A binder for this site has to cover a mixed surface, built mostly from β-strands, where isoleucine, leucine and valine lie among lysines, arginines and an aspartate. The chemical problem is to bury the nonpolar side chains without stranding the charges and backbone groups beside them, which must find partners or stay in water. The target was an Activator of Hsp90 ATPase homologue 1/2-like C-terminal domain-containing protein from the Bacteroidota/Chlorobiota group, and the binder was a 92-residue minibinder.

Target sequence: MFSLKISVTLPADPDSVFRALTNAKAIRAWSGQSGKVSATIGGKFEYFDGWVTGRVLAYAPGKKLVHTWLPSDWPKDAQATIVQVDLARSDNGTKVTLRHKGFSSKRECEKHKQGWQEFVFGPIKDHFDSHQ

Starting binder sequence: SLAKEIKKAVKEGKEEEFKEKLLEFAKEKGLEDDLKNVDKSLMFKVLKVVFENLNDDDFDLDEFIEQLLEAFIKLDDSSPEAEFFKAVVKAN

The predicted pose of the binder on its target:
């Protein structure tokens, strides 16, 4: 099994970053697509108009989000992966540490690392930079 | 704290000690009457996955265990949520 780790600093406080990751309006604002993240452990996770789905395993506003991750274009018998996001306040923003574990392919793991930067953290940073 | 004692019991594989400490924890939280509806063996196994496989350095243990207990109190055996918890345990 393969894993990835990403550390980025976003120019917003931890509660704002957590809302960007979890609030449906915020998700649509930075991604241009629908998403859902339940505050209830066991509840639904969805990004990118349902391209990826999962379930929430931990939900601590402004601090931590853990959920599973299963893209709809993976093989029918593929196992879901696990995403853990940790937030910590820094001087002028929030340090986000993302760990994504359980990839059966090194290539898929590397593609997801690039995808997190390009389709999630880059857009979120642009969103905060535009004051939206 | 009771949350720390629960974590210790889980990491040491002491399921009966876990159940005893969970009862004390539920009593402290006002959830004792709901504990009879909880699949404590499944909850024990889910917690074991969390503490053995996830970075828990920054977990508020008290808050996390309470949230998981509340989820288990509301858990229907045939629900998608129950199947999720069973799948998490099976995968690890």
């Amino acid at each position: 099994m393969f894993s990835l780790k990403i550390s980025v600093t976003l120019p917003a406080d931890p509660d704002s970053v957590f809302r960007a990751l979890t609030n449906a309006k915020a998700i649509r604002a930075w991604s241009g697509q629908s998403g859902k993240v339940s505050a209830t452990i066991g509840g639904k996770f969805e990004y990118f108009d349902g391209w990826v789905t999962g379930r929430v395993l931990a939900y601590a506003p402004g601090k931590k989000l853990v959920h599973t991750w299963l893209p709809s274009d993976w093989p029918k018998d593929a196992q879901a992966t696990i995403v853990q996001v940790d937030l910590a306040r820094s001087d002028n923003g929030t340090k986000v540490t993302l760990r994504h574990k359980g990839f059966s392919s090194k290539r898929e793991c590397e593609k997801h690392k690039q995808g997190w930067q390009e389709f999630v953290f880059g857009p979120i940073k642009d969103h905060f930079d535009s004051h939206q | 704290s009771l949350a720390k004692e629960i974590k210790k019991a889980v990491k040491e594989g002491k399921e009966e000690e876990f159940k005893e400490k969970l009862l004390e924890f539920a009593k402290e939280k006002g959830l004792e009457d709901d504990l009879k509806n909880v699949d404590k063996s499944l909850m024990f196994k889910v917690l074991k996955v969390v503490f053995e496989n996830l970075n828990d350095d920054d977990f508020d243990l008290d808050e996390f265990i309470e949230q998981l207990l509340e989820a288990f109190i509301k858990l229907d055996d045939s629900s998608p949520e129950a199947e999720f918890f069973k799948a998490v345990v099976k995968a690890n």

All structures and effects on binding were computed, not measured, and reflect how a structure prediction model judged the interface. Each trial was made on the current lead, the best design up to that point, and compared with it.

## Trial 1: position 49

After V to L at position 49, predicted affinity was greatly reduced. V49, in the binder's fourth helix, had no steady contact with the target, yet the variant could not be confidently docked. The contacts did not explain this, though the larger side chain may have disturbed the binder's own packing.

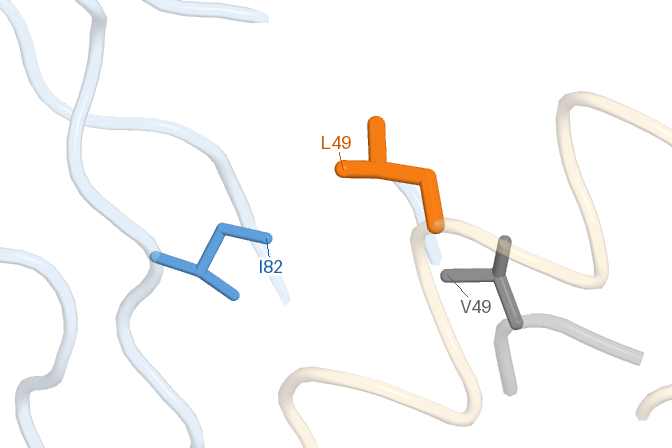
V to L at binder position 49 near target I82, with the old side chain in gray, the new one in orange and the target in blue. In every panel, a dashed line is a polar contact in that particular model; the description keeps to bonds found in a majority of the models.

## Trial 2: position 81

Modelled binding after E to K at position 81 was much weaker. E81, in the binder's sixth helix, had rested on target G42 and formed a salt bridge with target R55. The lysine variant had no reliable bound structure, probably because a positive charge now faced that arginine.

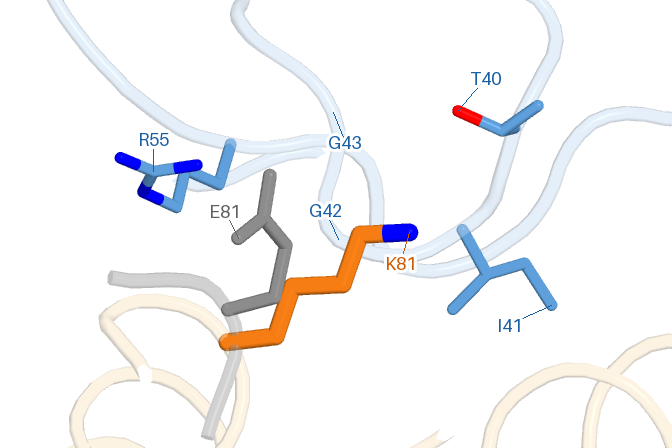
E to K at binder position 81, with target T40, I41, G42, G43 and R55.

## Trial 3: position 68

The variant with L to R at position 68 was predicted to bind far less strongly than the current lead. L68, in the binder's fifth helix, had packed against target I41, and with arginine the model found no convincing complex. Burying a charge against an isoleucine is costly, which was the likely problem.

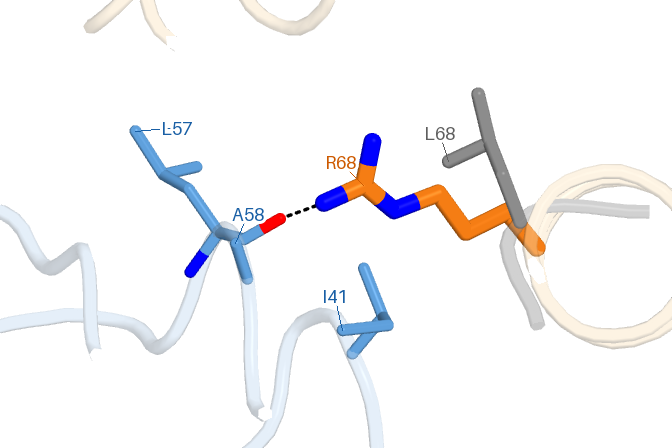
L to R at binder position 68, with target I41, L57 and A58.

## Trial 4: positions 55, 58, 64 and 85

With N to D at position 55, D to L at position 58, F to L at position 64 and F to V at position 85, the binder was expected to bind much worse. In the binder's loop, N55 had made backbone hydrogen bonds with target K64 and Q84 and leaned on target R99, while D58 sat near the like charge of target D86. The binder's helical residues F64 and F85 had both covered target I41, with F64 also reaching target A58.

The variant's placement was uncertain. Any relief from removing the repulsion may have been outweighed by shrinking both aromatic side chains, but the substitutions could not be judged separately.

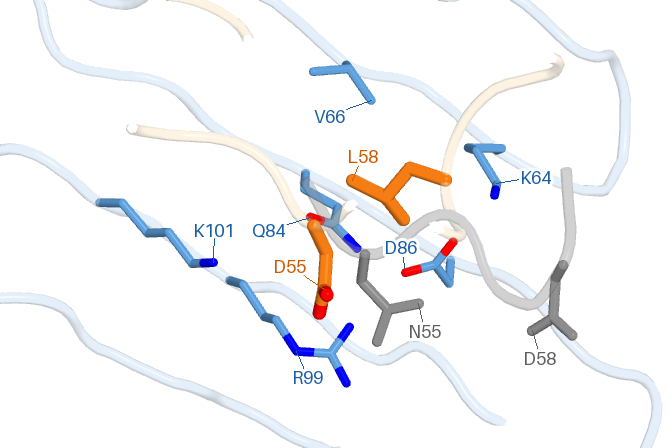
N to D at binder position 55 and D to L at 58, with target K64, V66, Q84, D86, R99 and K101.

## Trial 5: position 88

The model suggested that V to I at position 88 raised affinity. V88, in the binder's sixth helix, had made no lasting contact, whereas isoleucine just grazed target L57 and T68. Its extra carbon plausibly filled a little space at the edge of the interface. This variant became the current lead.

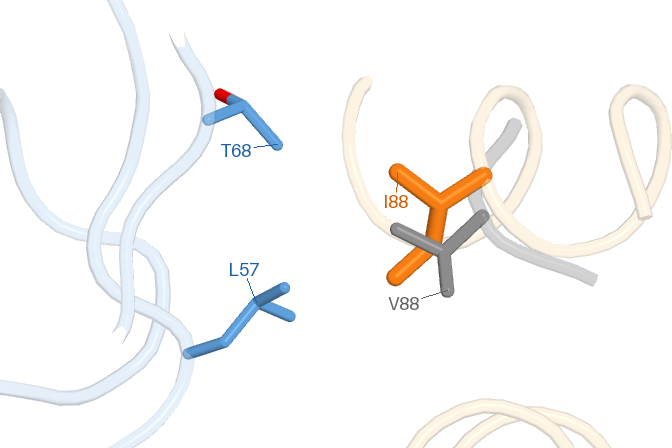
V to I at binder position 88, with target L57 and T68.

## Trial 6: position 81

Predicted affinity fell sharply after E to Y at position 81. The binder's glutamate had lain against target G42 and paired with target R55, and the tyrosine variant gave no trustworthy binding mode. Tyrosine cannot form that salt bridge, and its ring may have been too bulky so close to the target's backbone.

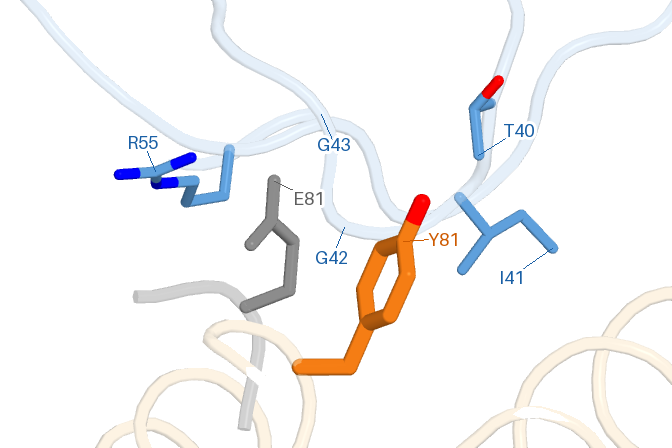
E to Y at binder position 81, with target T40, I41, G42, G43 and R55.

## Trial 7: position 59

Binding after F to V at position 59 was computed to be much weaker. F59, in the binder's loop, had packed against target A58 and K64, but valine only brushed K64. The carbon chain of a lysine offers useful nonpolar surface, and valine was probably too short to cover it.

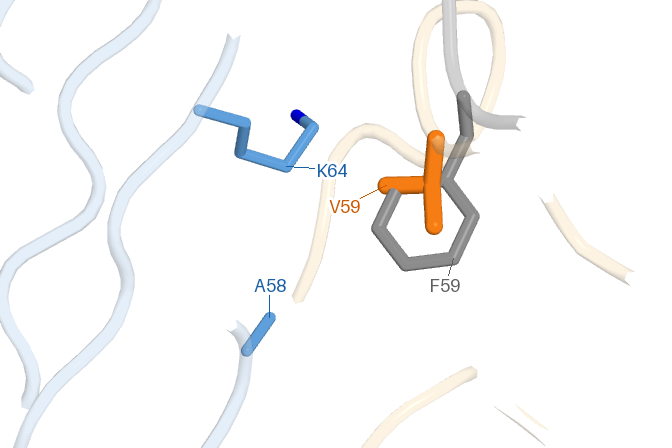
F to V at binder position 59, with target A58 and K64.

## Trial 8: positions 52, 59, 68 and 71

The variant combining E to D at position 52, F to H at position 59, L to F at position 68 and A to Y at position 71 was predicted to bind far more weakly than the current lead. Binder E52, in the fourth helix, had had no steady partner, and binder F59 had covered target A58 and K64. From the binder's fifth helix, L68 had packed against target I41 and A71 had lightly touched it.

No dependable complex emerged. Crowding around target I41 or a more polar ring at binder position 59 could have been responsible, but the trial isolated neither.

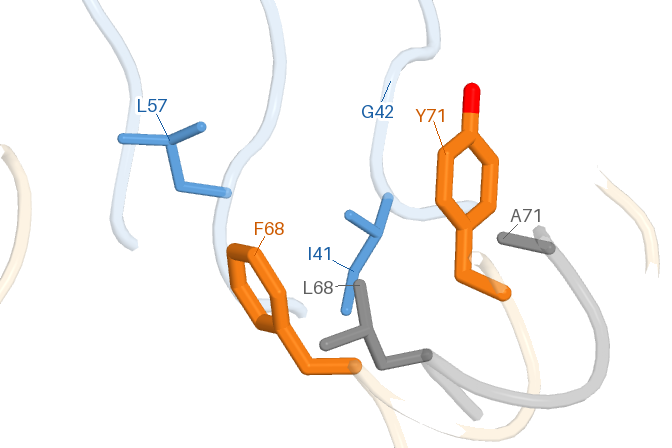
A to Y at binder position 71 and L to F at 68, with target I41, G42 and L57.

## Trial 9: position 64

With F to L at position 64, the binder was expected to bind much worse. Its phenylalanine, in the fifth helix, had spanned target I41 and A58, and the leucine variant could not be placed with confidence. Since leucine is also hydrophobic, the ring's size or flat shape seemed to matter. This substitution alone might have been enough to account for trial 4.

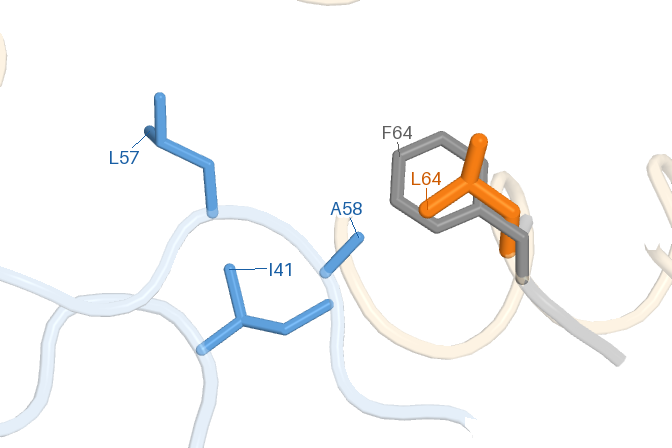
F to L at binder position 64, with target I41, L57 and A58.

## Trial 10: position 81

The model suggested that E to S at position 81 lowered affinity. The binder gave up its packing on target G42 and its salt bridge with target R55, though serine hydrogen-bonded to the G42 backbone. The setback was milder than with lysine or tyrosine. A small polar residue apparently fitted here without making up for the lost charge pair.

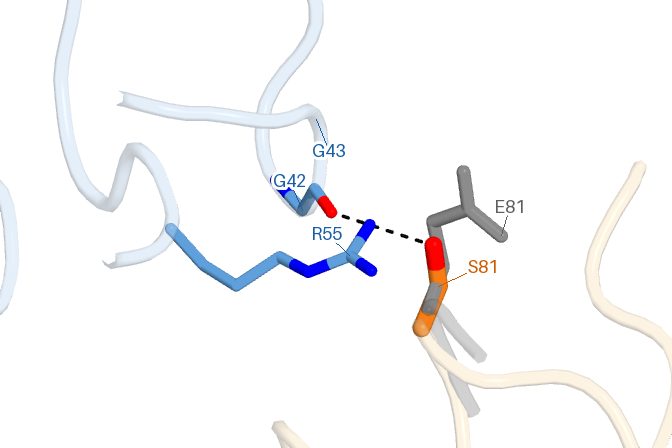
E to S at binder position 81, with target G42, G43 and R55.

## Trial 11: position 54

Predicted affinity after L to Q at position 54 was far lower. L54, in the binder's loop, had sat against target V66, and glutamine left the binding geometry unresolved. An amide pressed against valine would lose water without gaining a hydrogen-bond partner, a likely reason for the decline.

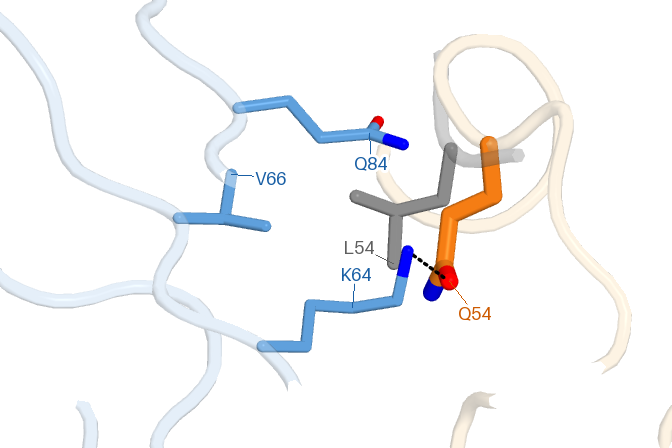
L to Q at binder position 54, with target K64, V66 and Q84.

## Trial 12: position 54

Modelled binding after L to I at position 54 was stronger. Isoleucine kept leucine's contact with target V66 and also reached target L57, although binder N55 lost its backbone hydrogen bond with target K64. Branching nearer the backbone may have suited this nonpolar patch better. The variant became the current lead.

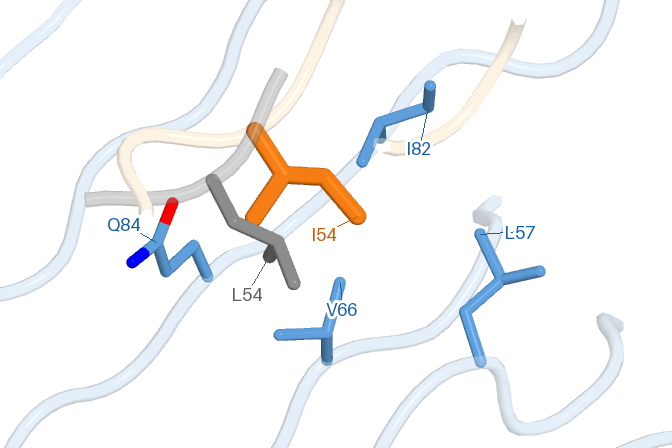
L to I at binder position 54, with target L57, V66, I82 and Q84.

## Trial 13: position 85

The variant with F to L at position 85 was predicted to bind far less strongly than the current lead. F85, in the binder's sixth helix, had covered target I41 and G42, whereas leucine held no steady contact. Elsewhere, binder I54 came away from target L57, binder F59 from target A58, and binder F64 from target I41. A new salt bridge between binder E63 and target K63 did not compensate. The ring appeared to help seat the wider interface.

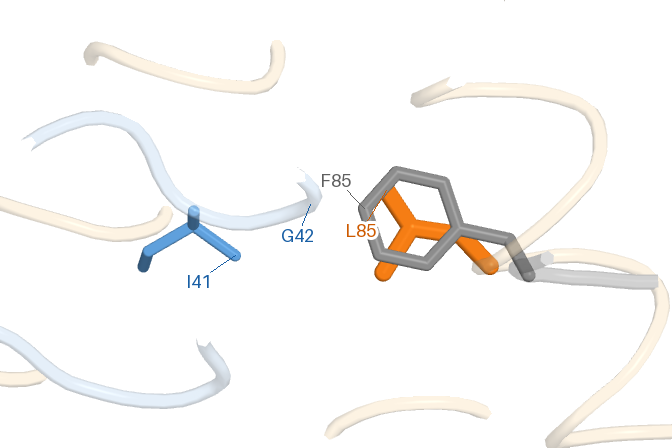
F to L at binder position 85, with target I41 and G42.

## Trial 14: position 68

With L to F at position 68, the binder was expected to bind better. Phenylalanine packed against target I41 as leucine had, while binder F64 lost contact with that residue and binder I54 with target L57. The contacts alone did not explain the gain, though a broader ring may have covered I41 more fully. The variant became the current lead, suggesting that trial 8 had suffered from its other substitutions or from their combination with this one.

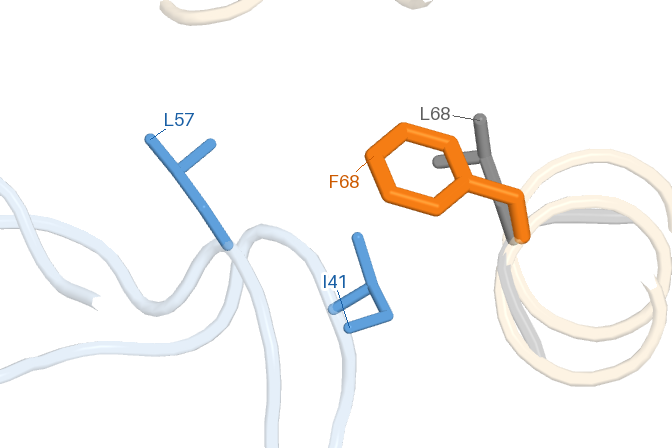
L to F at binder position 68, with target I41 and L57.

## Trial 15: position 85

The model suggested that F to L at position 85, now alongside binder F68, left affinity far lower. Where phenylalanine had packed against target I41 and G42, leucine only skimmed I41. Binder F59 lost target A58, and binder E81 lost its salt bridge with target R55. The binder gained packing from N55 to target R99 and from Q67 to target Y59, plus a salt bridge from E63 to target K63. Neither these contacts nor the added ring at binder position 68 seemed able to replace F85.

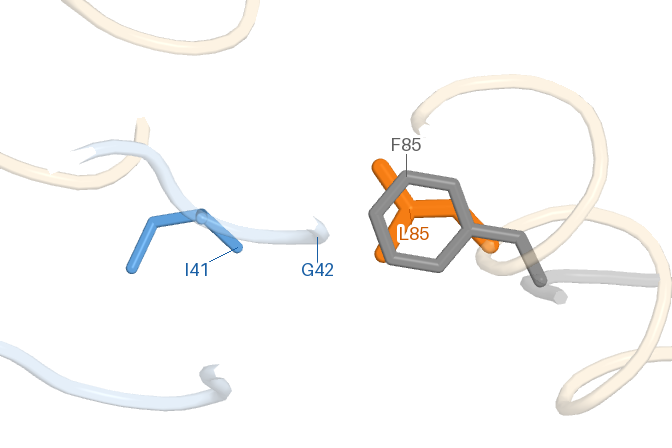
F to L at binder position 85, with target I41 and G42.

## Trial 16: positions 52, 55, 59 and 68

Predicted affinity improved after E to N at position 52, N to E at position 55, F to L at position 59 and F to Y at position 68. Binder N52 gave up the glutamate's faint contact with target K101. Binder E55 kept the backbone hydrogen bond with target Q84, restored the one with target K64 and packed against target R99. Binder L59 lost target A58 but, unlike the earlier valine, still packed against K64. Binder Y68 kept target I41 and added both packing on target L57 and a hydrogen bond to its backbone.

Tyrosine can pair nonpolar coverage with a polar anchor, and glutamate suits basic surroundings, but no substitution could be credited individually. All were carried forward.

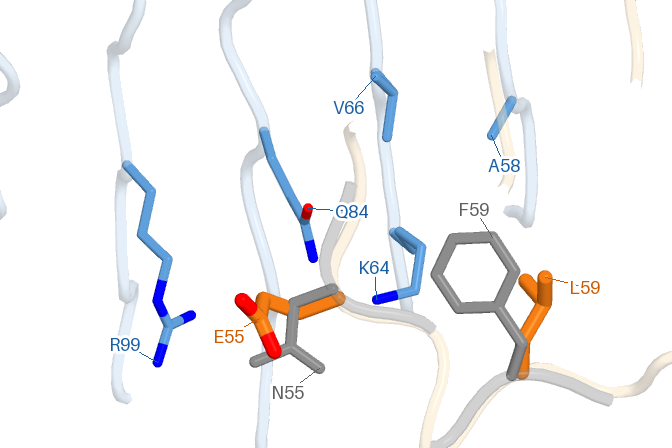
N to E at binder position 55 and F to L at 59, with target A58, K64, V66, Q84 and R99.

## The resulting design

The trial 16 variant was the best overall, with a confidently modelled interface and far stronger predicted binding than the starting design. It differed from the start at N52, I54, E55, L59, Y68 and I88.

Final binder sequence: SLAKEIKKAVKEGKEEEFKEKLLEFAKEKGLEDDLKNVDKSLMFKVLKVVFNNIEDDDLDLDEFIEQYLEAFIKLDDSSPEAEFFKAIVKAN

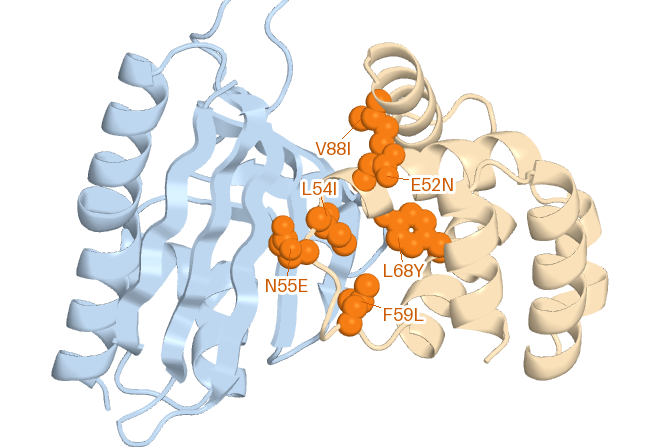
The final complex, with the target in pale blue, the binder in pale orange and side chains that differ from the start as orange spheres.

## What the target wants

The predictions favored aromatic coverage around target I41, G42, L57 and A58. That meant phenylalanine at binder positions 64 and 85, and phenylalanine at 68 or, as part of the last combination, tyrosine. Binder F84 packed against target R55, L57 and T68 but was never varied. Nearby, glutamate was preferred at binder position 81, facing target R55, and isoleucine at 88.

In the binder's loop, the predictions favored isoleucine at position 54 against target V66, and a nonpolar side chain at 59 long enough to lie along target K64. Backbone hydrogen bonds completed the interface, linking binder N53 to target K101, binder E55 to target K64 and Q84, and binder Q67 to target Y59. Binder D58 ended up paired with target K64 but still close to target D86, and was never tested alone.

The predictions disfavored lysine, tyrosine and, less severely, serine at binder position 81, along with arginine at 68, glutamine at 54, valine at 59 and leucine at 64 or 85. They also disfavored leucine at 49, so even a conservative substitution at a position with no steady target contact could be costly.